# A two-helix minibinder against a Pseudomonas entomophila DUF4303 protein

Target, a DUF4303 domain-containing protein or one domain of it: MHTEKLTMDWAGLKEHIADAVIQSLPELLAAHPGENVYAIALYTDSSAMTVALAANSWEALEIKLRAEDELDRQDLEAAYTWATSEWVYEGWGGQHFEPVCERLRESEARSDFDTFKQTVISCMVEALECVSRKGVFESICHVRPILFVSMTDDNAAEGIENSSARMLNSNEVLHKFLARYQV

Starting binder: MTRREELRDRAALKSNLKELQAALDWFDEVRAEARRSGRPPSDQNVAMFERQLSDISEATAFRRYLE

Computed backbone of the complex, before any changes:
């Protein structure tokens, strides 16, 4: 008897993701001393083949916005501030996440893809909760960054970002995040 | 369509292009292993690659950008 869905060690995957975050974030801050990281996210793709970390700092954001024409800056500010695909530290620490990605690609649990993808998303949220509970973000970042989970190339990304942010952040910062794309 | 919506769609398109590059890099490794083993890529690996291409082509932001 063999239950392939039960052989995917989801608790182990969550712990592996959390460990990758813990390894990656100090390397970022050491490489960029003096920058103030305001947001950190984990993200996957629409096929759930990857888990990756993205981060951005106020300093990196300012540089990117200043490179834009003055007429476009106001319209670009929300996307540059909050879209992981626009962040300077997109895909940071990829070497630490590659073993996680390999496990995802090879898993037979993918045969029930909708459940698999939702479980991967849950693992990413839970990994960030675990790292947060250890006090890591407060110990490494001057101000606690806003935390969320996202997806690339998926129509559902904003909903996942909003729901994960509700689970990971205090109400003080959450309201601004939830309003980020309002016209 | 507002300027802000256009810019958000363009950011999503940029993200889709990065995902496509990553998928191509990964599938290059799949193809290299197939040549080394003398066997075709597995059905699961082919299906994962095809899904990535389909999702990119069908993404709402991409479709709106083309219009």

The binder's first helix runs along an acidic stretch of the target that includes Asp72, Asp75, Glu86, Glu90 and Asp153. Its second helix faces the target's Asp45–Met49 loop, Arg105, Arg110 and Phe113. Every structure and binding outcome described here is computed rather than measured.

Each candidate carries substitutions in the binder and is compared with the baseline, the best design up to that point.

## Charged contacts on both helices

When it comes to R4Y/K18R/E19F, predicted binding gets worse. In the baseline, binder Lys18 forms a salt bridge with target Glu90 and a hydrogen bond to the target's Ser85 backbone, while binder Glu19 hydrogen-bonds to target Thr152. Phenylalanine cannot make that bond, but the candidate has no reliable pose, so the cause is unresolved.

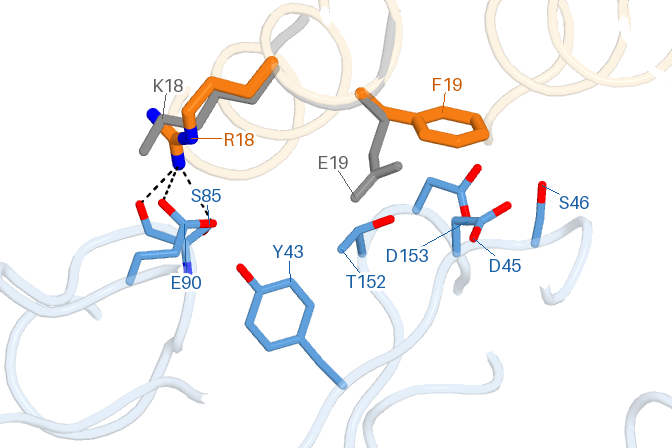
E19F and K18R near target Asp45, Glu90 and Thr152, with old side chains gray, new ones orange and target residues blue. Dashes in these pictures mark polar contacts in a single prediction; the text follows the consensus of the predictions, so the two can differ.

With R51V/D55S applied, modelled binding is reduced. Binder Arg51 originally rests against target Phe113, and binder Asp55 hydrogen-bonds to target Ser46. The shorter replacements may not reach these partners, although no dependable complex emerges to show it.

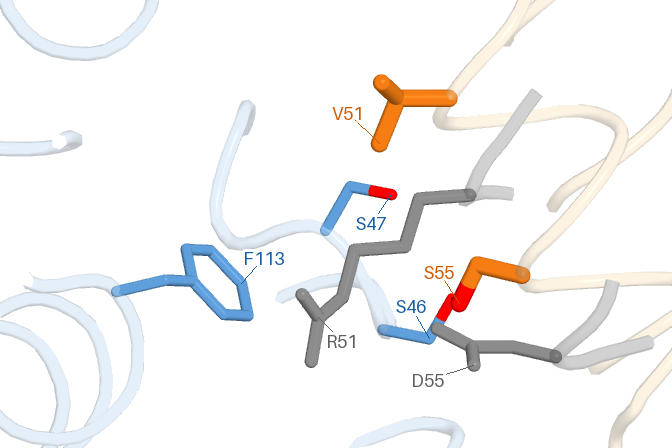
D55S and R51V with target Ser46, Ser47 and Phe113.

Against the target, the R3L/N16S variant is predicted to perform worse than the baseline. Leucine cannot keep the salt bridge from binder Arg3 to target Asp72, and serine shortens the side chain lying against target Asp153. The pose is uncertain, and either change could be responsible.

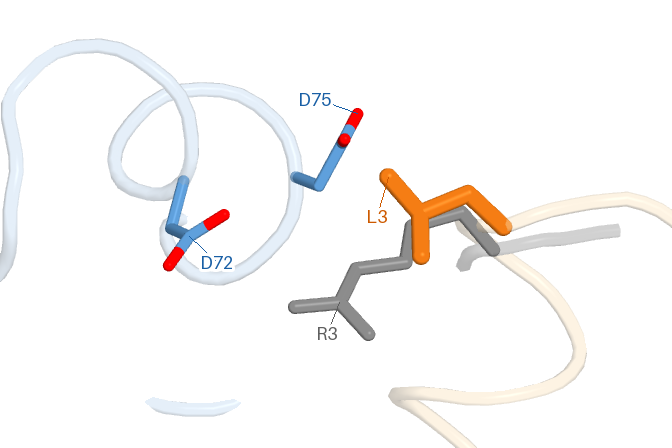
R3L beside target Asp72 and Asp75.

With E19Q, the computed affinity for the target rises. Binder Glu19 sits close to target Asp45 and Asp153, placing like charges together. Glutamine keeps the packing and the hydrogen bond to target Thr152, and adds a bond to target Ser46. Relief of charge repulsion is the likely explanation, and this candidate becomes the baseline.

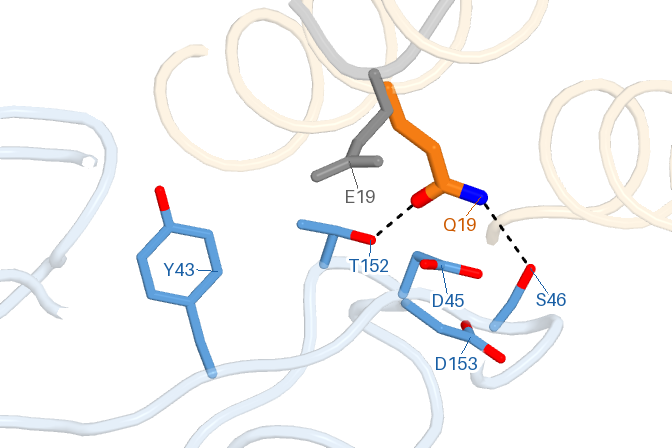
E19Q among target Asp45, Ser46, Thr152 and Asp153.

## The central loops and their surroundings

For A11T/M48Q/R51A/E58P, predicted binding gets far worse, with no reliable pose. In the baseline, binder Met48 packs against target Met49, Arg105 and Arg110, and binder Arg51 against target Ser47 and Phe113. A polar glutamine and a short alanine probably serve this patch poorly. Proline may also disrupt the second helix, so the effects cannot be separated.

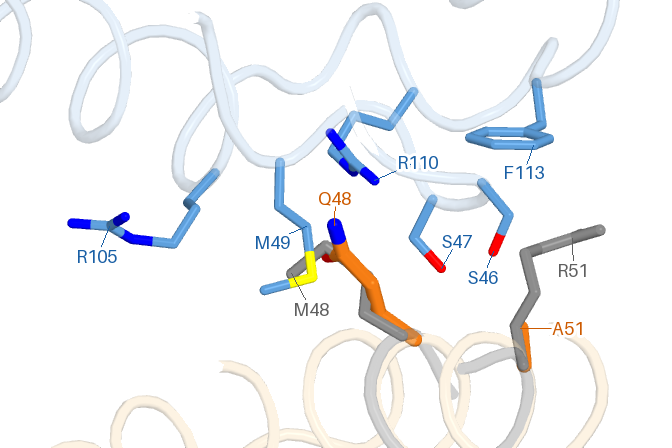
M48Q and R51A, laid onto the earlier pose, near target Met49, Arg105, Arg110 and Phe113.

With S15G/A22R/D43E applied, binding is expected to be enhanced. Binder Gly15, like the serine before it, only grazes target Ser85 and Thr152. Binder Arg22 comes into marginal contact with target Tyr43, Glu90 and Thr152, and binder Glu43 has no steady partner. Added positive charge may suit the acidic surface, but the contacts do not explain the gain, and binder Gln19 even loses its hydrogen bonds. All three substitutions are carried forward.

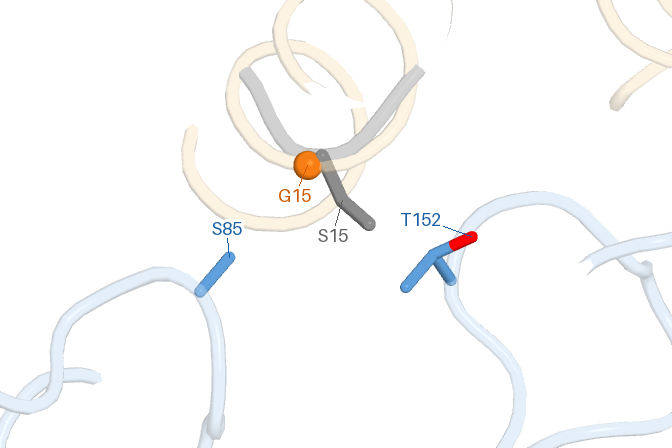
S15G with target Ser85 and Thr152.

The D55N/F62M variant performs better than the baseline in the prediction. Binder Asn55 keeps aspartate's hydrogen bond to target Ser46 and adds one to target Ser47, while binder Met62 just brushes target Asn155. Binder Gln52 also gains a bond to target Ser46. A neutral amide plausibly suits this loop, which has acidic residues nearby, though its effect is not isolated. The pair enters the baseline.

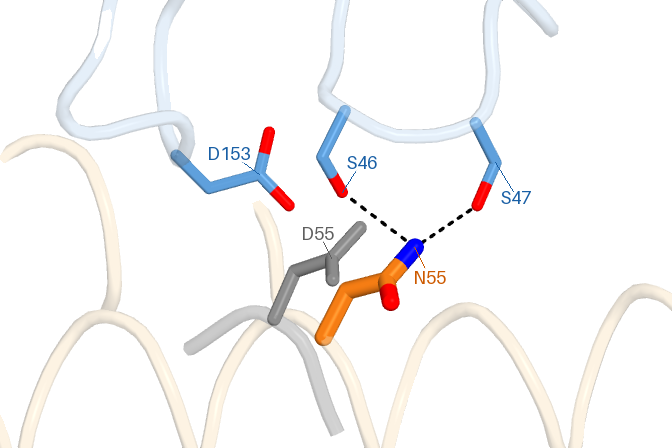
D55N beside target Ser46, Ser47 and Asp153.

With A11V/N16A/N55A, predicted affinity falls sharply. Binder Val11 packs against target Ala79 and Ala83 but lacks alanine's backbone hydrogen bond to target Ser85. Binder Ala16 trades packing on target Asp153 for a backbone bond with target Thr152. Binder Ala55 cannot make asparagine's bonds to the target's serines, and binder Gln52 loses its bonds to them and to target Asp153. The new contacts apparently do not compensate for these polar losses.

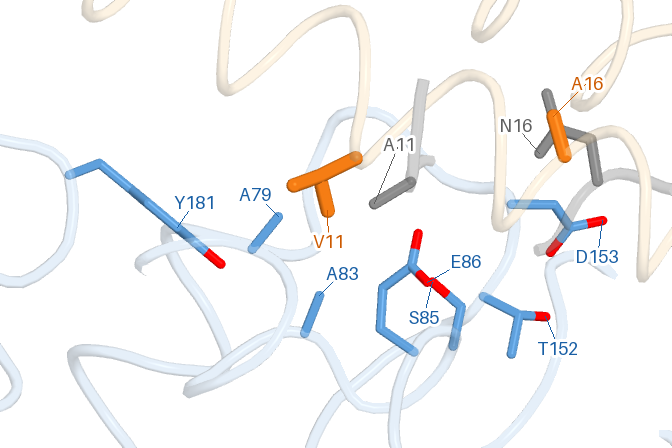
A11V and N16A near target Ala79, Ala83, Ser85, Thr152 and Asp153.

When it comes to Q52N/N55A, modelled binding gets worse. The shorter Asn52 of the binder bonds to target Asp45, Ser46 and Asp153 but no longer to Ser47. Binder Ala55 packs against target Asp153 and again gives up the serine bonds. Farther away, binder Arg8 loses its salt bridge with target Glu158. The result is consistent with a preference for the baseline's two amides at this loop.

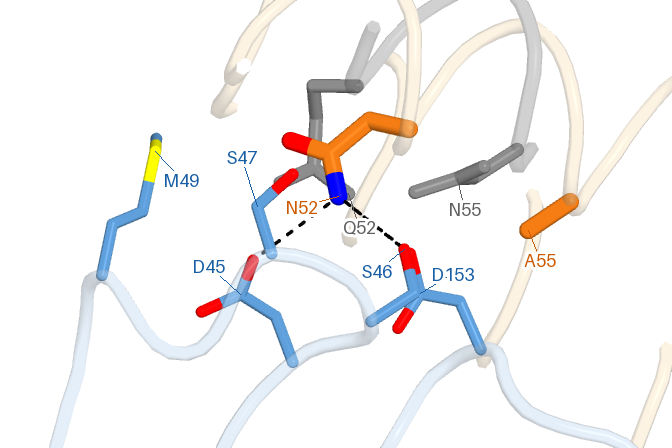
Q52N and N55A with target Asp45, Ser46, Ser47 and Asp153.

## The first helix and the edges of the site

With R4Q/L7A/Q19A/Q44H applied, predicted binding is enhanced. Binder Gln4 still lies against target Asp75, and binder His44 preserves the hydrogen bond to the target's Arg105 backbone. The smaller Ala7 and Ala19 of the binder retain only their packing on target Leu76 and Asp153, respectively, so a hydrogen bond from position 19 appears dispensable. Binder Gln52 gains contact with target Ser47. Smaller side chains may let the helices settle better, but no single substitution can be credited. All four are carried forward.

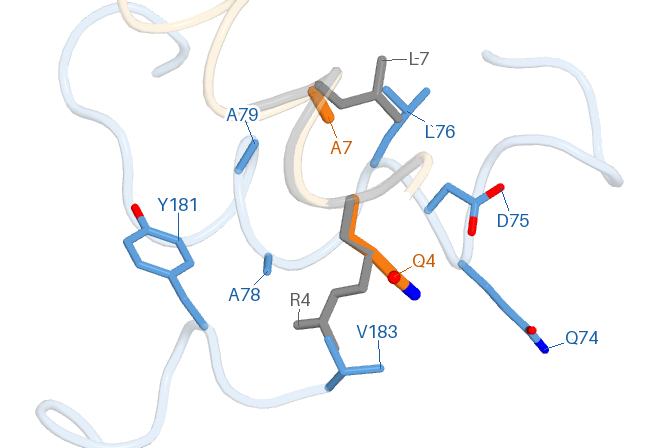
R4Q and L7A near target Asp75, Leu76 and Tyr181.

The R3V/R8Q/R22Y/I56E variant is predicted to perform far worse than the baseline, and its pose shifts. Binder Val3 loses arginine's salt bridges with target Asp72 and Asp75, Gln8 loses contact with target Tyr181, and Glu56 loses isoleucine's packing on target Asp153. Binder Tyr22 now meets target Val143, outside the original site. Removing three arginines and adding an acid probably suits this negative surface poorly.

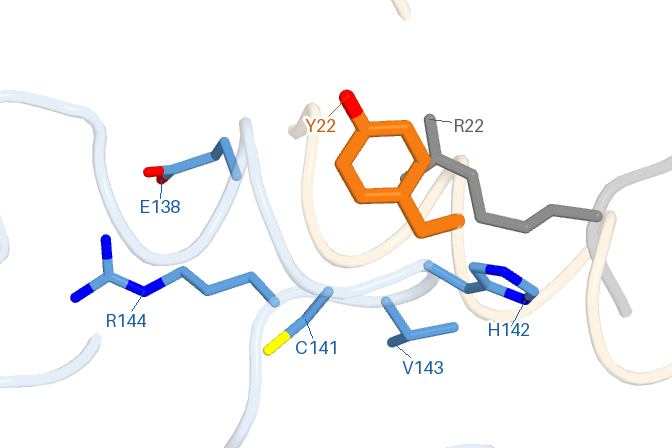
R22Y, with the old binder laid onto the new pose, near target Cys141, His142 and Val143.

With A7L/A11V/E58S, computed affinity falls. Binder Leu7 contacts target Tyr181 in place of Leu76, and binder Val11 packs against target Ala79, Ala83 and Tyr181 without the backbone bond to Ser85. Position 58 has no steady partner before or after. The salt bridge from binder Arg3 to target Asp72 also disappears, suggesting that the added bulk displaces this end of the helix.

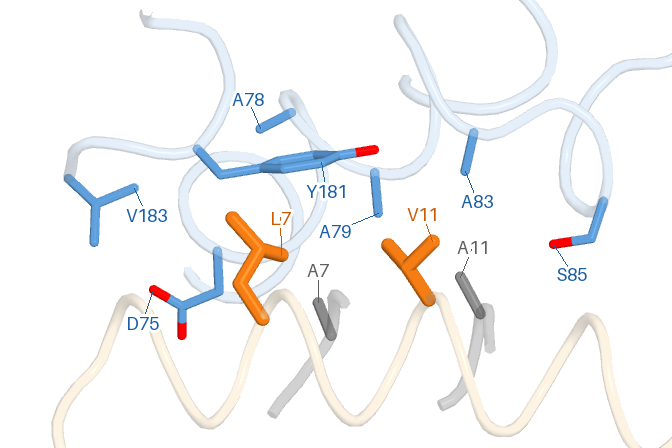
A11V and A7L near target Ala79, Ala83, Ser85 and Tyr181.

For A11V/Q52N/E58S, predicted binding gets worse. Binder Val11 again lacks the bond to target Ser85, and binder Ser58 only skims target Asn155. In the baseline, binder Gln52 packs against target Asp45, Ser47 and Met49 and hydrogen-bonds to Ser47 and Asp153. Asparagine keeps only a bond from its own backbone to Ser47, which suggests that glutamine's extra length matters.

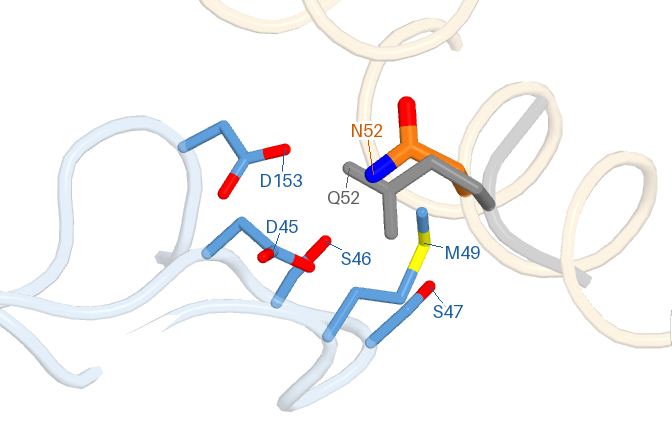
Q52N beside target Asp45, Ser47, Met49 and Asp153.

With A7T/R8H/K18V applied, binding is expected to be greatly reduced. Valine cannot reproduce the bonds from binder Lys18 to target Glu90 and Ser85, and the other substitutions alter the residues facing target Leu76 and Tyr181. Threonine and valine also favor helices less than the residues they replace. Without a reliable pose, these explanations remain tentative.

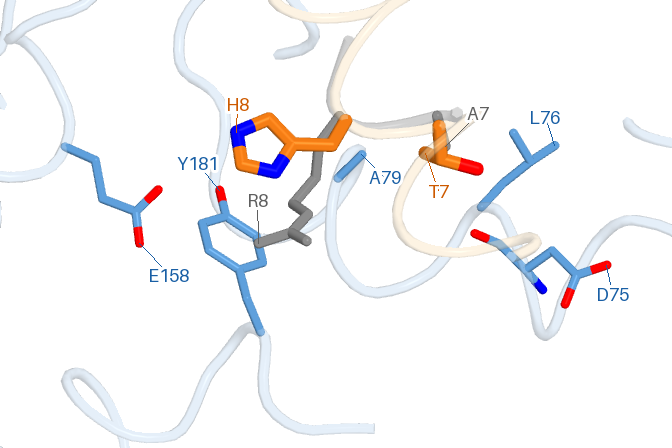
R8H and A7T, laid onto the earlier pose, near target Leu76, Glu158 and Tyr181.

The A11M/A19R/R22E variant performs far worse than the baseline in the model and finds no dependable pose. Long side chains replace the binder alanines that lie against target Glu86 and Asp153, and position 22 reverses its charge. Arginine at position 19 might seem a good match for the target's aspartates, but any attraction may be outweighed by crowding or by the accompanying changes.

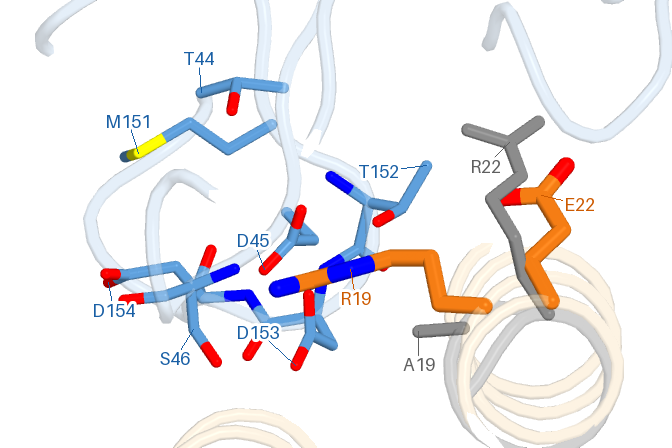
A19R and R22E, laid onto the earlier pose, near target Asp45, Thr152 and Asp153.

With A11L/N16Q/R22K, predicted affinity falls steeply. Binder Leu11 packs against target Ala83 and Glu86 but loses the Ser85 bond. Binder Gln16 loses the backbone bond with target Thr152 and scarcely reaches Asp153, while position 22 stays peripheral. The binder's Gln4 and Ala7 also lose their packing on target Asp75 and Leu76, as might happen if leucine props the helix away from the surface.

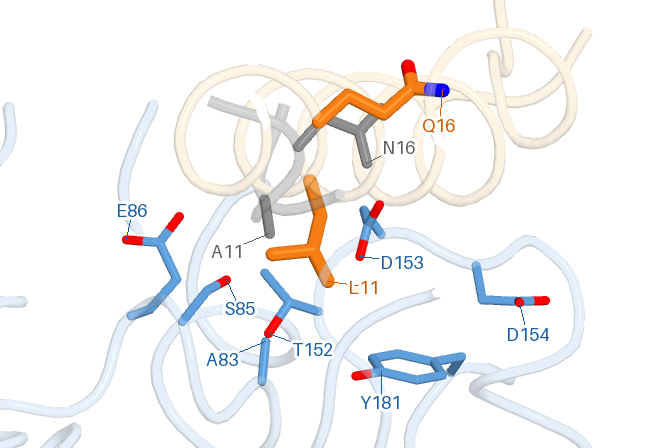
A11L and N16Q near target Ala83, Ser85, Glu86, Thr152 and Asp153.

## The Phe113 patch

When it comes to R51W, modelled binding gets far worse. Binder Trp51 keeps arginine's contact with target Phe113 and adds packing on target Ser47, but its neighbors suffer. Binder Met48 leaves target Arg105, and binder Gln52 loses its bond to the target's Ser47 backbone, while its packing on target Asp45 gives way to a hydrogen bond. The rigid ring probably fits less well than a long, flexible, charged side chain.

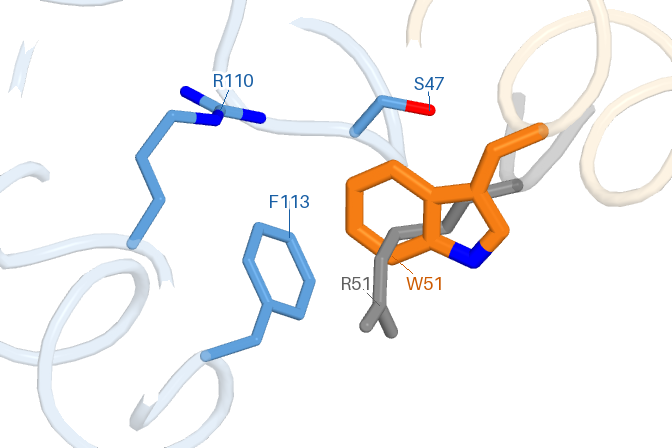
R51W beside target Ser47, Arg110 and Phe113.

## What the target favors

The best design carries R4Q/L7A/S15G/E19A/A22R/D43E/Q44H/D55N/F62M. It has a confidently modelled interface and is predicted to bind far better than the starting binder.

Final binder: MTRQEEARDRAALKGNLKALQRALDWFDEVRAEARRSGRPPSEHNVAMFERQLSNISEATAMRRYLE

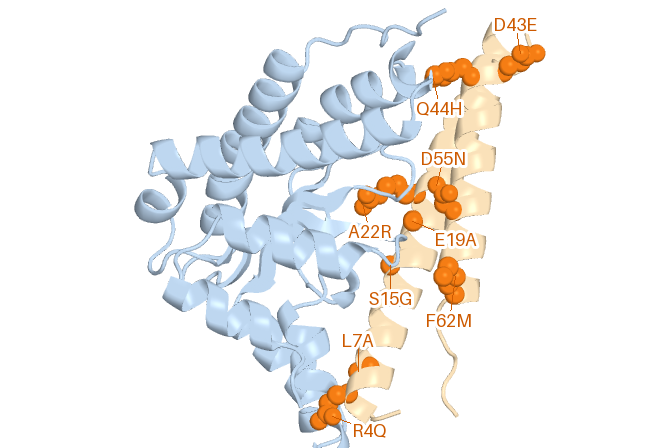
The final complex, with the target pale blue, the binder pale orange and side chains that differ from the start as orange spheres.

Along the binder's first helix, the predictions favor positive side chains paired with the target's acids: Arg3 with target Asp72 and Asp75, Lys14 with target Glu86, and Lys18 with target Glu90. They favor alanine at binder positions 7, 11 and 19, where the helix appears to lie close to the target, and asparagine at 16, beside target Thr152 and Asp153. Every candidate that enlarges Ala11 is predicted to bind less well, although each also carries other substitutions.

On the second helix, the predictions favor the neutral amides Gln52 and Asn55 for hydrogen bonding to target Ser46, Ser47 and Asp153. They also favor keeping binder Met48 against target Met49, Arg105 and Arg110, and binder Arg51 against target Phe113.

The best-supported things to avoid, each tested alone, are glutamate at binder position 19, next to the target's aspartates, and tryptophan at 51. The combined substitutions also argue against stripping positive charge from the residues that pair with the target's acids, shortening the amides at 52 and 55, and adding bulk merely to gain packing.